# Reviewing a minibinder for a staphylococcal KilAC domain protein

The starting design is a helical minibinder of 77 residues with no reliably predicted position on its target, the phage antirepressor KilAC domain-containing protein from Staphylococcus aureus. All structures and binding outcomes here are computed, not measured.

Target sequence: MDGQRYYTTTEIAKEYELQARQLNKLLINEKVVVKDRCGYRLTTHNRERGLERVFVTTFMRSDGTPDESHSLKWTETGKQFIENLLESKGFEKGV

Starting design: SDIYEEIFEMARKNPEHRNIFVQLVEGHGVKISKKELEKYLSSPKKAKELKERLKQYPGIEDLMEQILDIFEDMLNQ

Predicted starting complex, target first:
Amino acid sequence: MDGQRYYTTTEIAKEYELQARQLNKLLINEKVVVKDRCGYRLTTHNRERGLERVFVTTFMRSDGTPDESHSLKWTETGKQFIENLLESKGFEKGV
Amino acid sequence: SDIYEEIFEMARKNPEHRNIFVQLVEGHGVKISKKELEKYLSSPKKAKELKERLKQYPGIEDLMEQILDIFEDMLNQ
């Protein structure tokens, strides 16, 4: 049983008055994440450090083919990592 | 740009996008049929009502980002 709190990129970005897309672009530029067909995932360097968890959502395409979408969510450690990164780049939390 | 309007525009143009939208929001607790979605998308006023309804659900913005990613990926295939 996983009692750990997870944060979405949207939730973190919102504290800094950013959209999730803006934060994801920064994370890509800083080589924290990559984006592929299924969504965002951590670069190899950052995996296995307790920063994130990937949640999988399945759906059916209209031709009956199953497909997946991956949602990247951040642990408390991951959230702190992102906050430190943002602040090092001059972003501040909104009042 | 407004992510809801981007998604709604794609859903207006493509029934597969509508089908996927309905599936994903249902998994988030938003009960809407394909027929109801079509009615919401039929006018700017109804689309605004759908947007305001969706915004009441916790975590919905993250789901909207996920849906947009799926829609855009399908267009590039």

Each variant is made from the baseline, the best design so far, and compared with it. Residues belong to the binder unless identified as the target's.

## 1. E65→R

E65, in helix 5, has no known partner, and arginine reverses its charge. The modelled interaction gets weaker. Neither design has a dependable pose from which to read a cause, and the starting design remains the baseline.

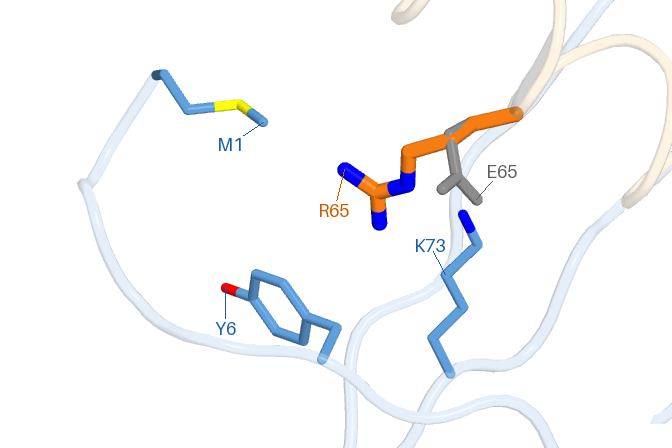
E65→R near target M1, Y6 and K73, with the old binder laid onto the new pose; the old side chain is gray, the new one orange and target residues blue. Throughout, dashed lines are the polar contacts of just the one model drawn; the text goes by what most predictions agree on, which may be fewer bonds.

## 2. E65→S, L68→K, D69→G and I70→L

These substitutions remove two acids from helix 5, add a lysine and reshape a hydrophobic side chain, all at positions without established contacts. Together they weaken the modelled interaction and are dropped. The pose stays uncertain, though glycine may destabilize the helix.

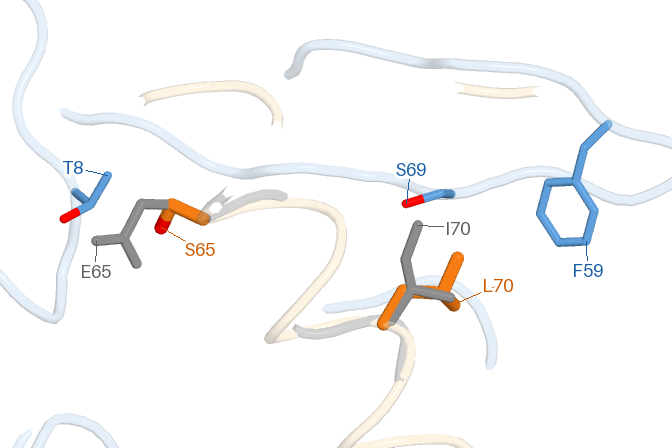
I70→L and E65→S with target T8, F59 and S69, the old binder overlaid on the new pose.

## 3. E38→D, E65→D, L68→G and I70→L

Two acids get shorter, in helices 3 and 5, while L68 loses its side chain and I70 becomes its isomer. None has a known partner. The modelled interaction is essentially unchanged, and the baseline stays. Without a settled pose, neutral substitutions cannot be told from opposing ones.

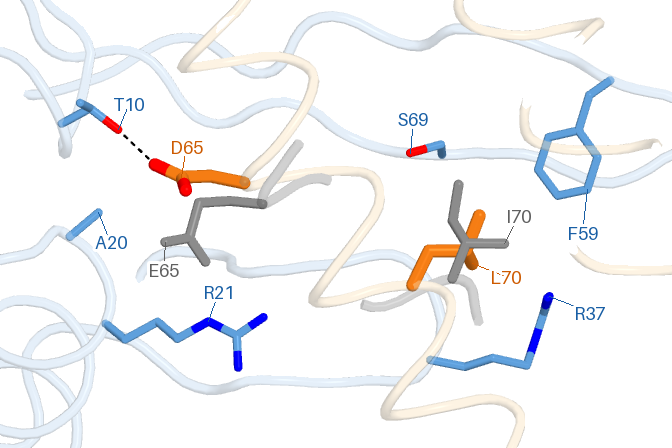
E65→D and I70→L with target T10, A20, R21, R37, F59 and S69.

## 4. E16→L

A hydrophobic side chain replaces an acid in helix 2 whose contacts are unknown. The result is a weaker modelled interaction, so E16 stays. Glutamate suits this position better than leucine, but no reliable pose shows why.

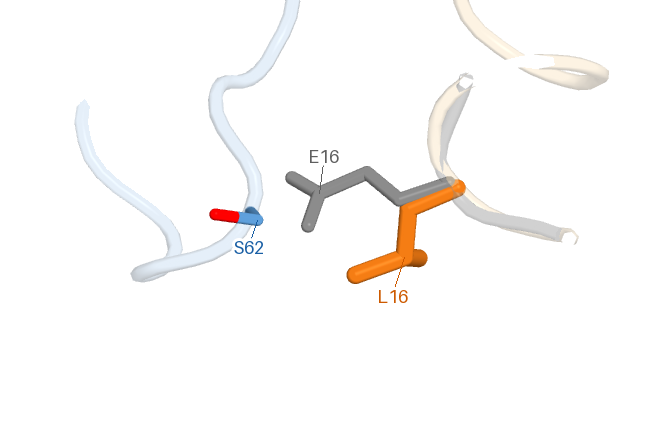
E16→L beside target S62, with the old binder superimposed on the new pose.

## 5. I20→G and E72→P

I20 in helix 2 and E72 in helix 5 have no assigned contacts. With both replaced, the modelled interaction weakens, and the pair is discarded. Placement remains unclear, but glycine and proline both tend to disrupt helices, which could account for the loss.

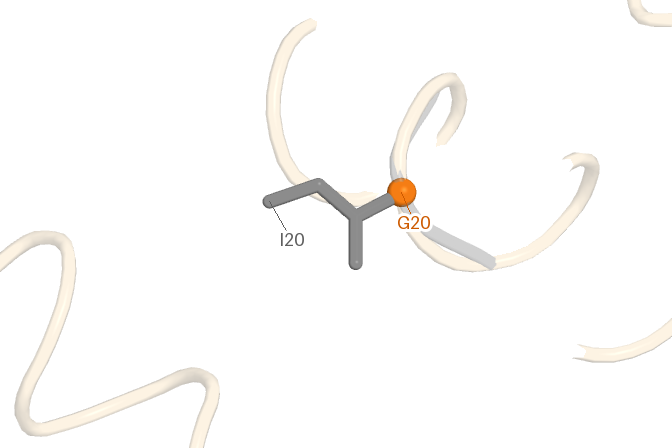
I20→G, with the old binder laid onto the new pose and no target residue close enough to draw.

## 6. E61→Y and D73→W

Aromatic rings replace two acids of helix 5, neither with a known partner. The modelled interaction comes out weaker, and both acids are retained. The rings yield no dependable pose, leaving the cause open.

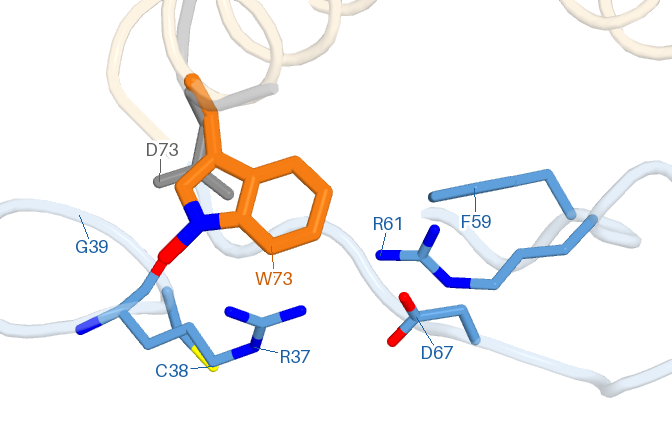
D73→W among target R37, C38, F59 and R61, with the old binder overlaid on the new pose.

## 7. K39→S and Q66→H

Helix 3 loses a positive charge and helix 5 gains an imidazole ring, at positions with no established contacts. This variant has a weaker modelled interaction and is set aside. Its pose is uncertain, and neither substitution can be singled out.

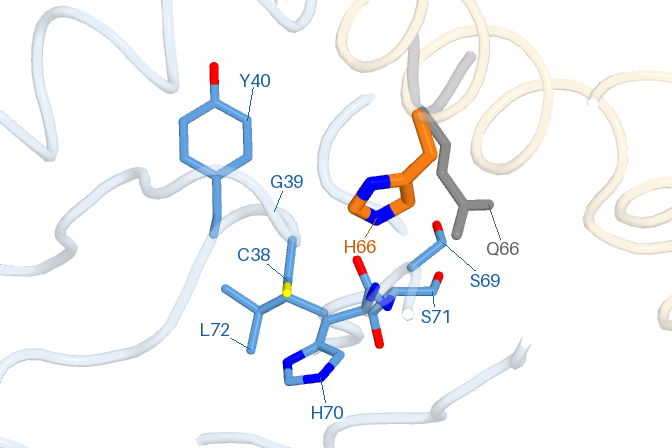
Q66→H near target Y40, S69, H70 and S71.

## 8. E16→F and L24→P

Both positions lie in helix 2, and their partners are unknown. The modelled interaction gets weaker, leaving the baseline as it is. There are no trustworthy contacts to inspect, though proline may distort the helix and the loss of glutamate may also matter.

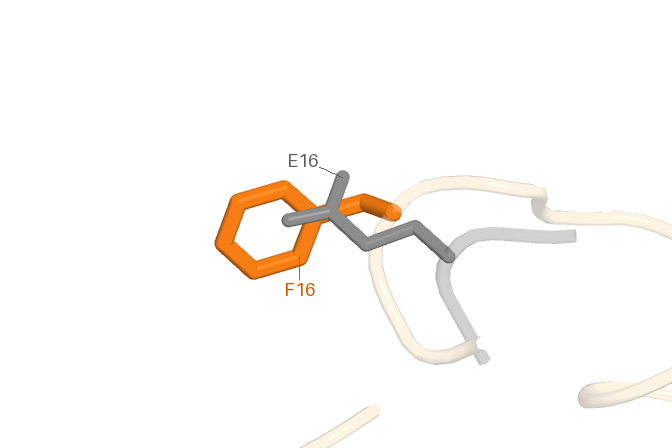
E16→F, with the old binder superimposed on the new pose and no target residue within drawing range.

## 9. E16→R and I70→K

Positive charges replace an acid in helix 2 and a hydrophobic residue in helix 5, both without assigned contacts. The pair weakens the modelled interaction and is not kept. The binder still has no definite placement to explain the result.

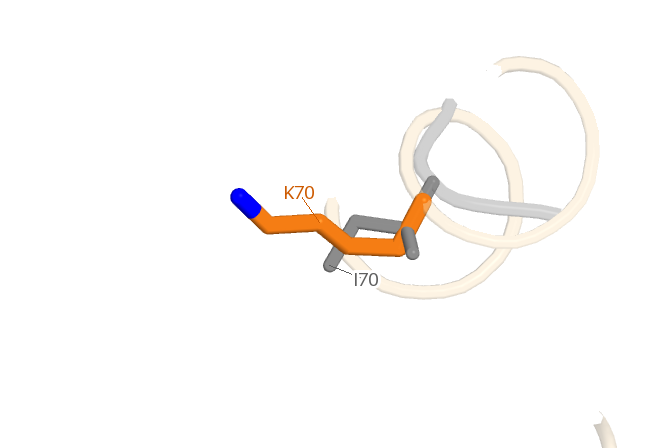
I70→K, with the old binder laid onto the new pose and no target residue near enough to show.

## 10. L24→F and I70→L

L24 in helix 2 and I70 in helix 5 have no known partners, and both replacements are hydrophobic. The modelled interaction gets stronger, and this variant becomes the baseline.

The binder now has a well-defined pose. F24 lies against the target's strand residues T57, F59 and S69, and L70 also meets the target's F59. Covering that aromatic ring from two helices plausibly anchors the binder. I70→L brings no gain in variants 2 and 3, but other changes accompany it there, so the credit here belongs to the pair.

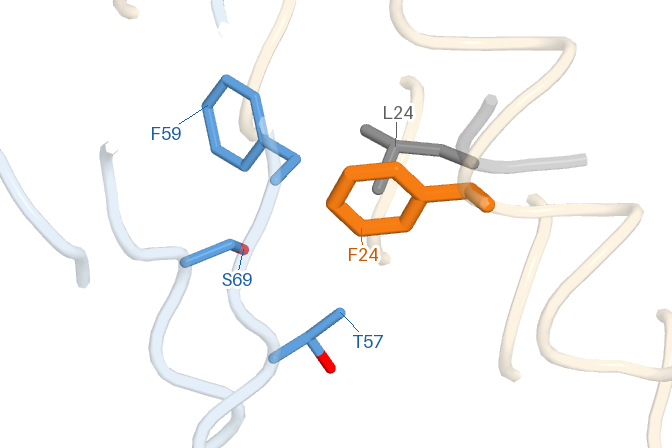
L24→F with target T57, F59 and S69.

## 11. E16→Q and L70→W

E16 rests against the target's R61 and S62, hydrogen bonding to both the backbone and side chain of that serine. L70 contacts the target's F59. Replacing them makes the modelled interaction much weaker, and the baseline is retained.

The defined pose is lost. Glutamine may be a poorer hydrogen-bond acceptor than the charged glutamate, tryptophan may crowd the hydrophobic patch, or both.

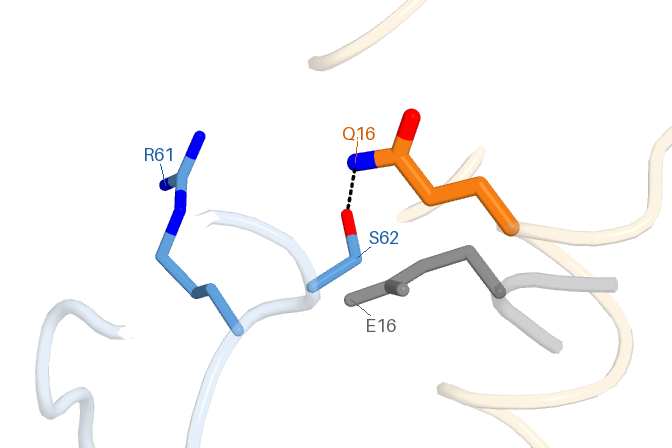
E16→Q beside target R61 and S62.

## 12. E65→N and E72→K

In helix 5, E65 only grazes the target's T10, while E72 forms a salt bridge with the target's R21. The modelled interaction holds about level, so neither substitution is adopted.

N65 makes the same faint contact, and K72 puts a positive charge near the target's R21. That reversal looks unfavorable, yet the pair costs little, suggesting that this salt bridge is dispensable.

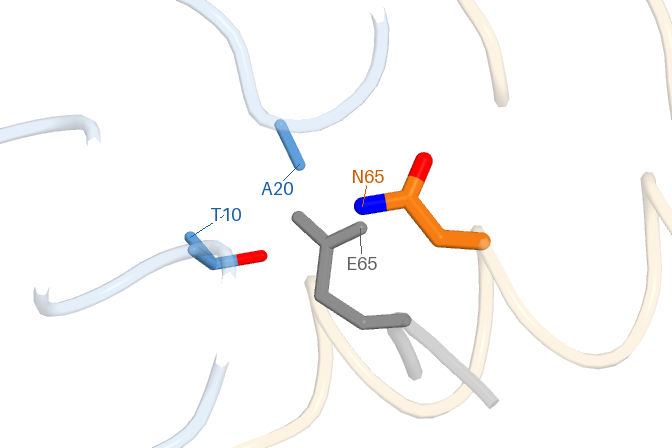
E65→N near target T10 and A20.

## 13. E65→D

The acid that brushes the target's T10 is shortened by one methylene. This strengthens the modelled interaction, and D65 enters the baseline.

D65 hydrogen bonds to the target's T10 and sits against its A20, both in helices. The shorter side chain probably places the carboxylate better. Asparagine has similar length but makes no such bond in variant 12, so charge may matter too. The same substitution gives no net gain in variant 3, where it comes with three others and no settled pose.

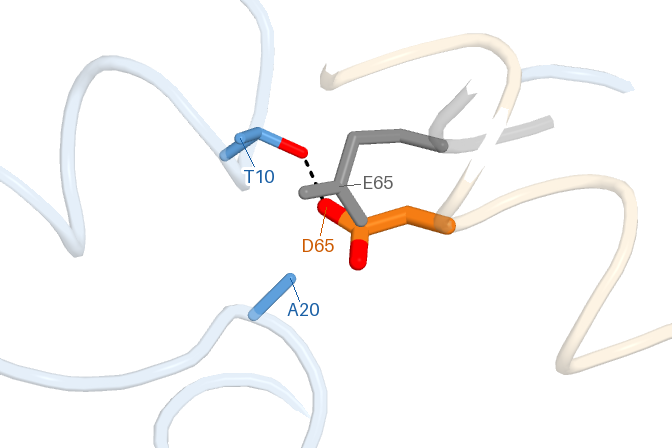
E65→D with target T10 and A20.

## 14. E16→H and I20→L

E16 hydrogen bonds to the backbone and side chain of the target's S62, and I20, a helical turn away, touches the target's F59. The modelled interaction weakens sharply, and both original residues stay.

No reliable pose survives. Histidine may fail to reproduce the carboxylate's bonds, and leucine may fit the ring differently, but the two effects cannot be separated.

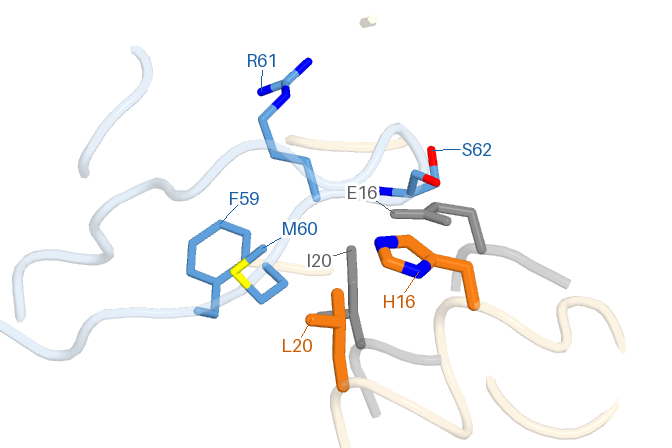
E16→H and I20→L with target F59, M60, R61 and S62.

## 15. E16→L and Q77→K

E16 holds the target's S62 through hydrogen bonds, while the C-terminal Q77 lightly touches the target's R37 and R61. A far weaker modelled interaction results, and the variant is dropped.

The pose again becomes uncertain. Leucine's side chain cannot hydrogen bond, and lysine could be repelled by the two arginines. E16→L is also unfavorable alone in variant 4, which implicates it without clearing Q77→K.

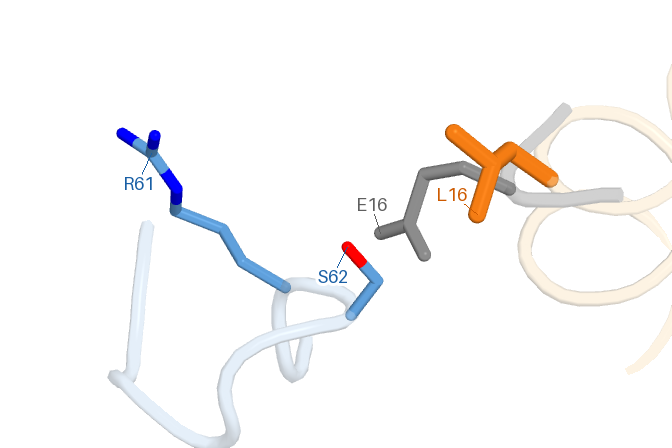
E16→L next to target R61 and S62.

## 16. E61→D and D62→S

In helix 5, E61 forms a salt bridge with the target's K14. D62 hydrogen bonds to the target's T8 and T10 but lies near its acidic E11. With these substitutions the modelled interaction gets stronger, and both join the baseline.

D61 keeps the salt bridge and now also nestles against the target's K14. Binder S62 retains the bond to the target's T8, giving up the one to its T10 but removing the like-charge pairing. Q23 also gains contact with the target's F59. Less repulsion and closer packing could each contribute.

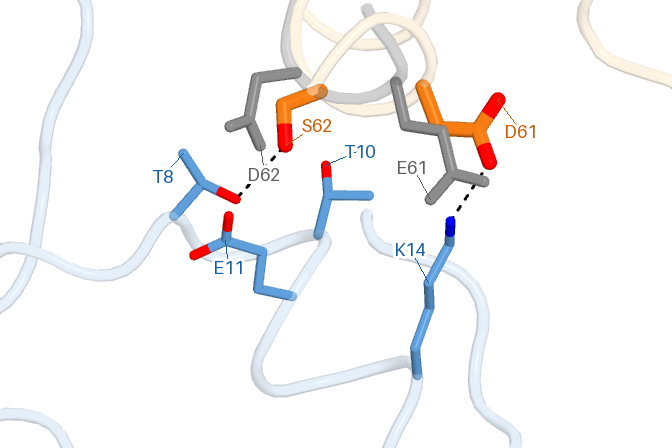
D62→S and E61→D with target T8, T10, E11 and K14.

## 17. S62→R

Binder S62, which sits against the target's T8 and hydrogen bonds to it, becomes a long, positive residue. The modelled interaction becomes much weaker, so serine stays.

The binder loses its defined pose. Although the target's E11 offers an opposite charge, arginine is probably too large for a site that accommodates aspartate and serine.

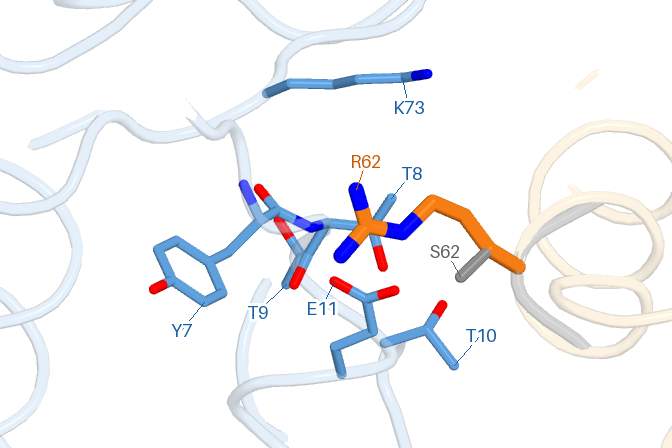
S62→R among target Y7, T8, T9, T10, E11 and K73, with the variant laid onto the earlier design's pose.

## 18. G27→Q and Q66→H

G27, in helix 2, makes no consistent target contact, and Q66 hydrogen bonds to the target's S69. The modelled interaction barely changes, and the baseline stands.

Q27 skims the target's T57 and T58. H66 preserves the hydrogen bond and adds contact with the target's S71, while L70 reaches the target's S69. However, Q23 leaves the target's F59, F24 leaves its S69, and D69 loses a salt bridge with its K35. The gains and losses appear to cancel.

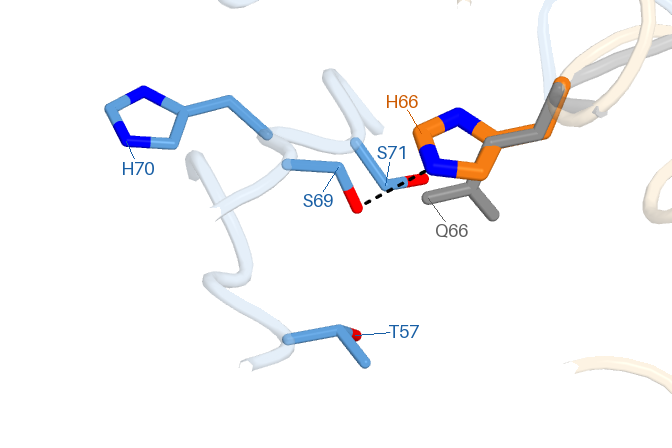
Q66→H with target T57, S69, H70 and S71.

## 19. I3→V, Q66→H, D73→S and Q77→E

I3, in helix 1, grazes the target's R21, and Q66 hydrogen bonds to its S69. D73 forms a salt bridge with the target's K35, and Q77 just reaches its R37. The four substitutions together give a stronger modelled interaction and become the baseline.

V3 has no consistent contact. H66 keeps the hydrogen bond and meets the target's S71. S73 exchanges the salt bridge for contact with the target's R37, and E77 forms salt bridges with the target's R37 and R61. As in variant 18, L70 gains the target's S69, F24 loses it, and Q23 leaves the target's F59. This time D69 keeps its bridge to the target's K35. An acid between two arginines is a plausible source of the gain, but no variant isolates it.

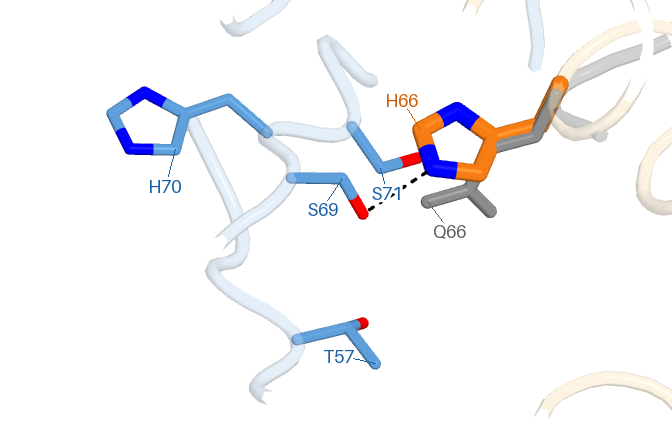
Q66→H alongside target T57, S69, H70 and S71.

## What the predictions favor

Variant 19 is the best design overall, with a well-defined pose and a far stronger modelled interaction than the starting design. It carries I3→V, L24→F, E61→D, D62→S, E65→D, Q66→H, I70→L, D73→S and Q77→E.

Final design: SDVYEEIFEMARKNPEHRNIFVQFVEGHGVKISKKELEKYLSSPKKAKELKERLKQYPGIDSLMDHILDLFESMLNE

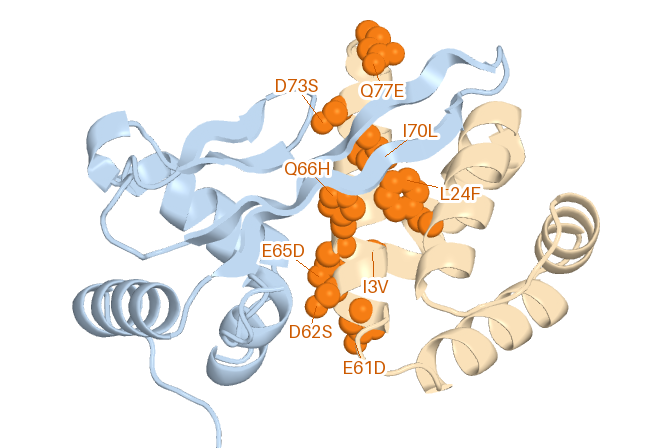
The final complex, with the target pale blue, the binder pale orange and side chains that differ from the start as orange spheres.

The predictions favor a hydrophobic center, with I20, F24 and L70 gathered around the target's F59. Polar residues surround it. E16 hydrogen bonds to the target's S62, N19 and Q23 to the backbone of its M60, and H66 to its S69. Facing the target's T8 and T10, short polar side chains are preferred: serine at binder position 62 and aspartate at 65.

Acids suit the target's basic residues, with E6 meeting its R21, D61 its K14, D69 its K35, and E77 its R37 and R61. Not every salt bridge seems necessary, since those of E72 and D73 can be lost within larger changes without a net predicted cost.

The predictions argue against replacing E16, as every variant that does so has a weaker modelled interaction, though most carry a second substitution. They also disfavor arginine at binder position 62. On less direct evidence, avoid an acid next to the target's E11, tryptophan or lysine at binder position 70, and glycine or proline within the contacting helices.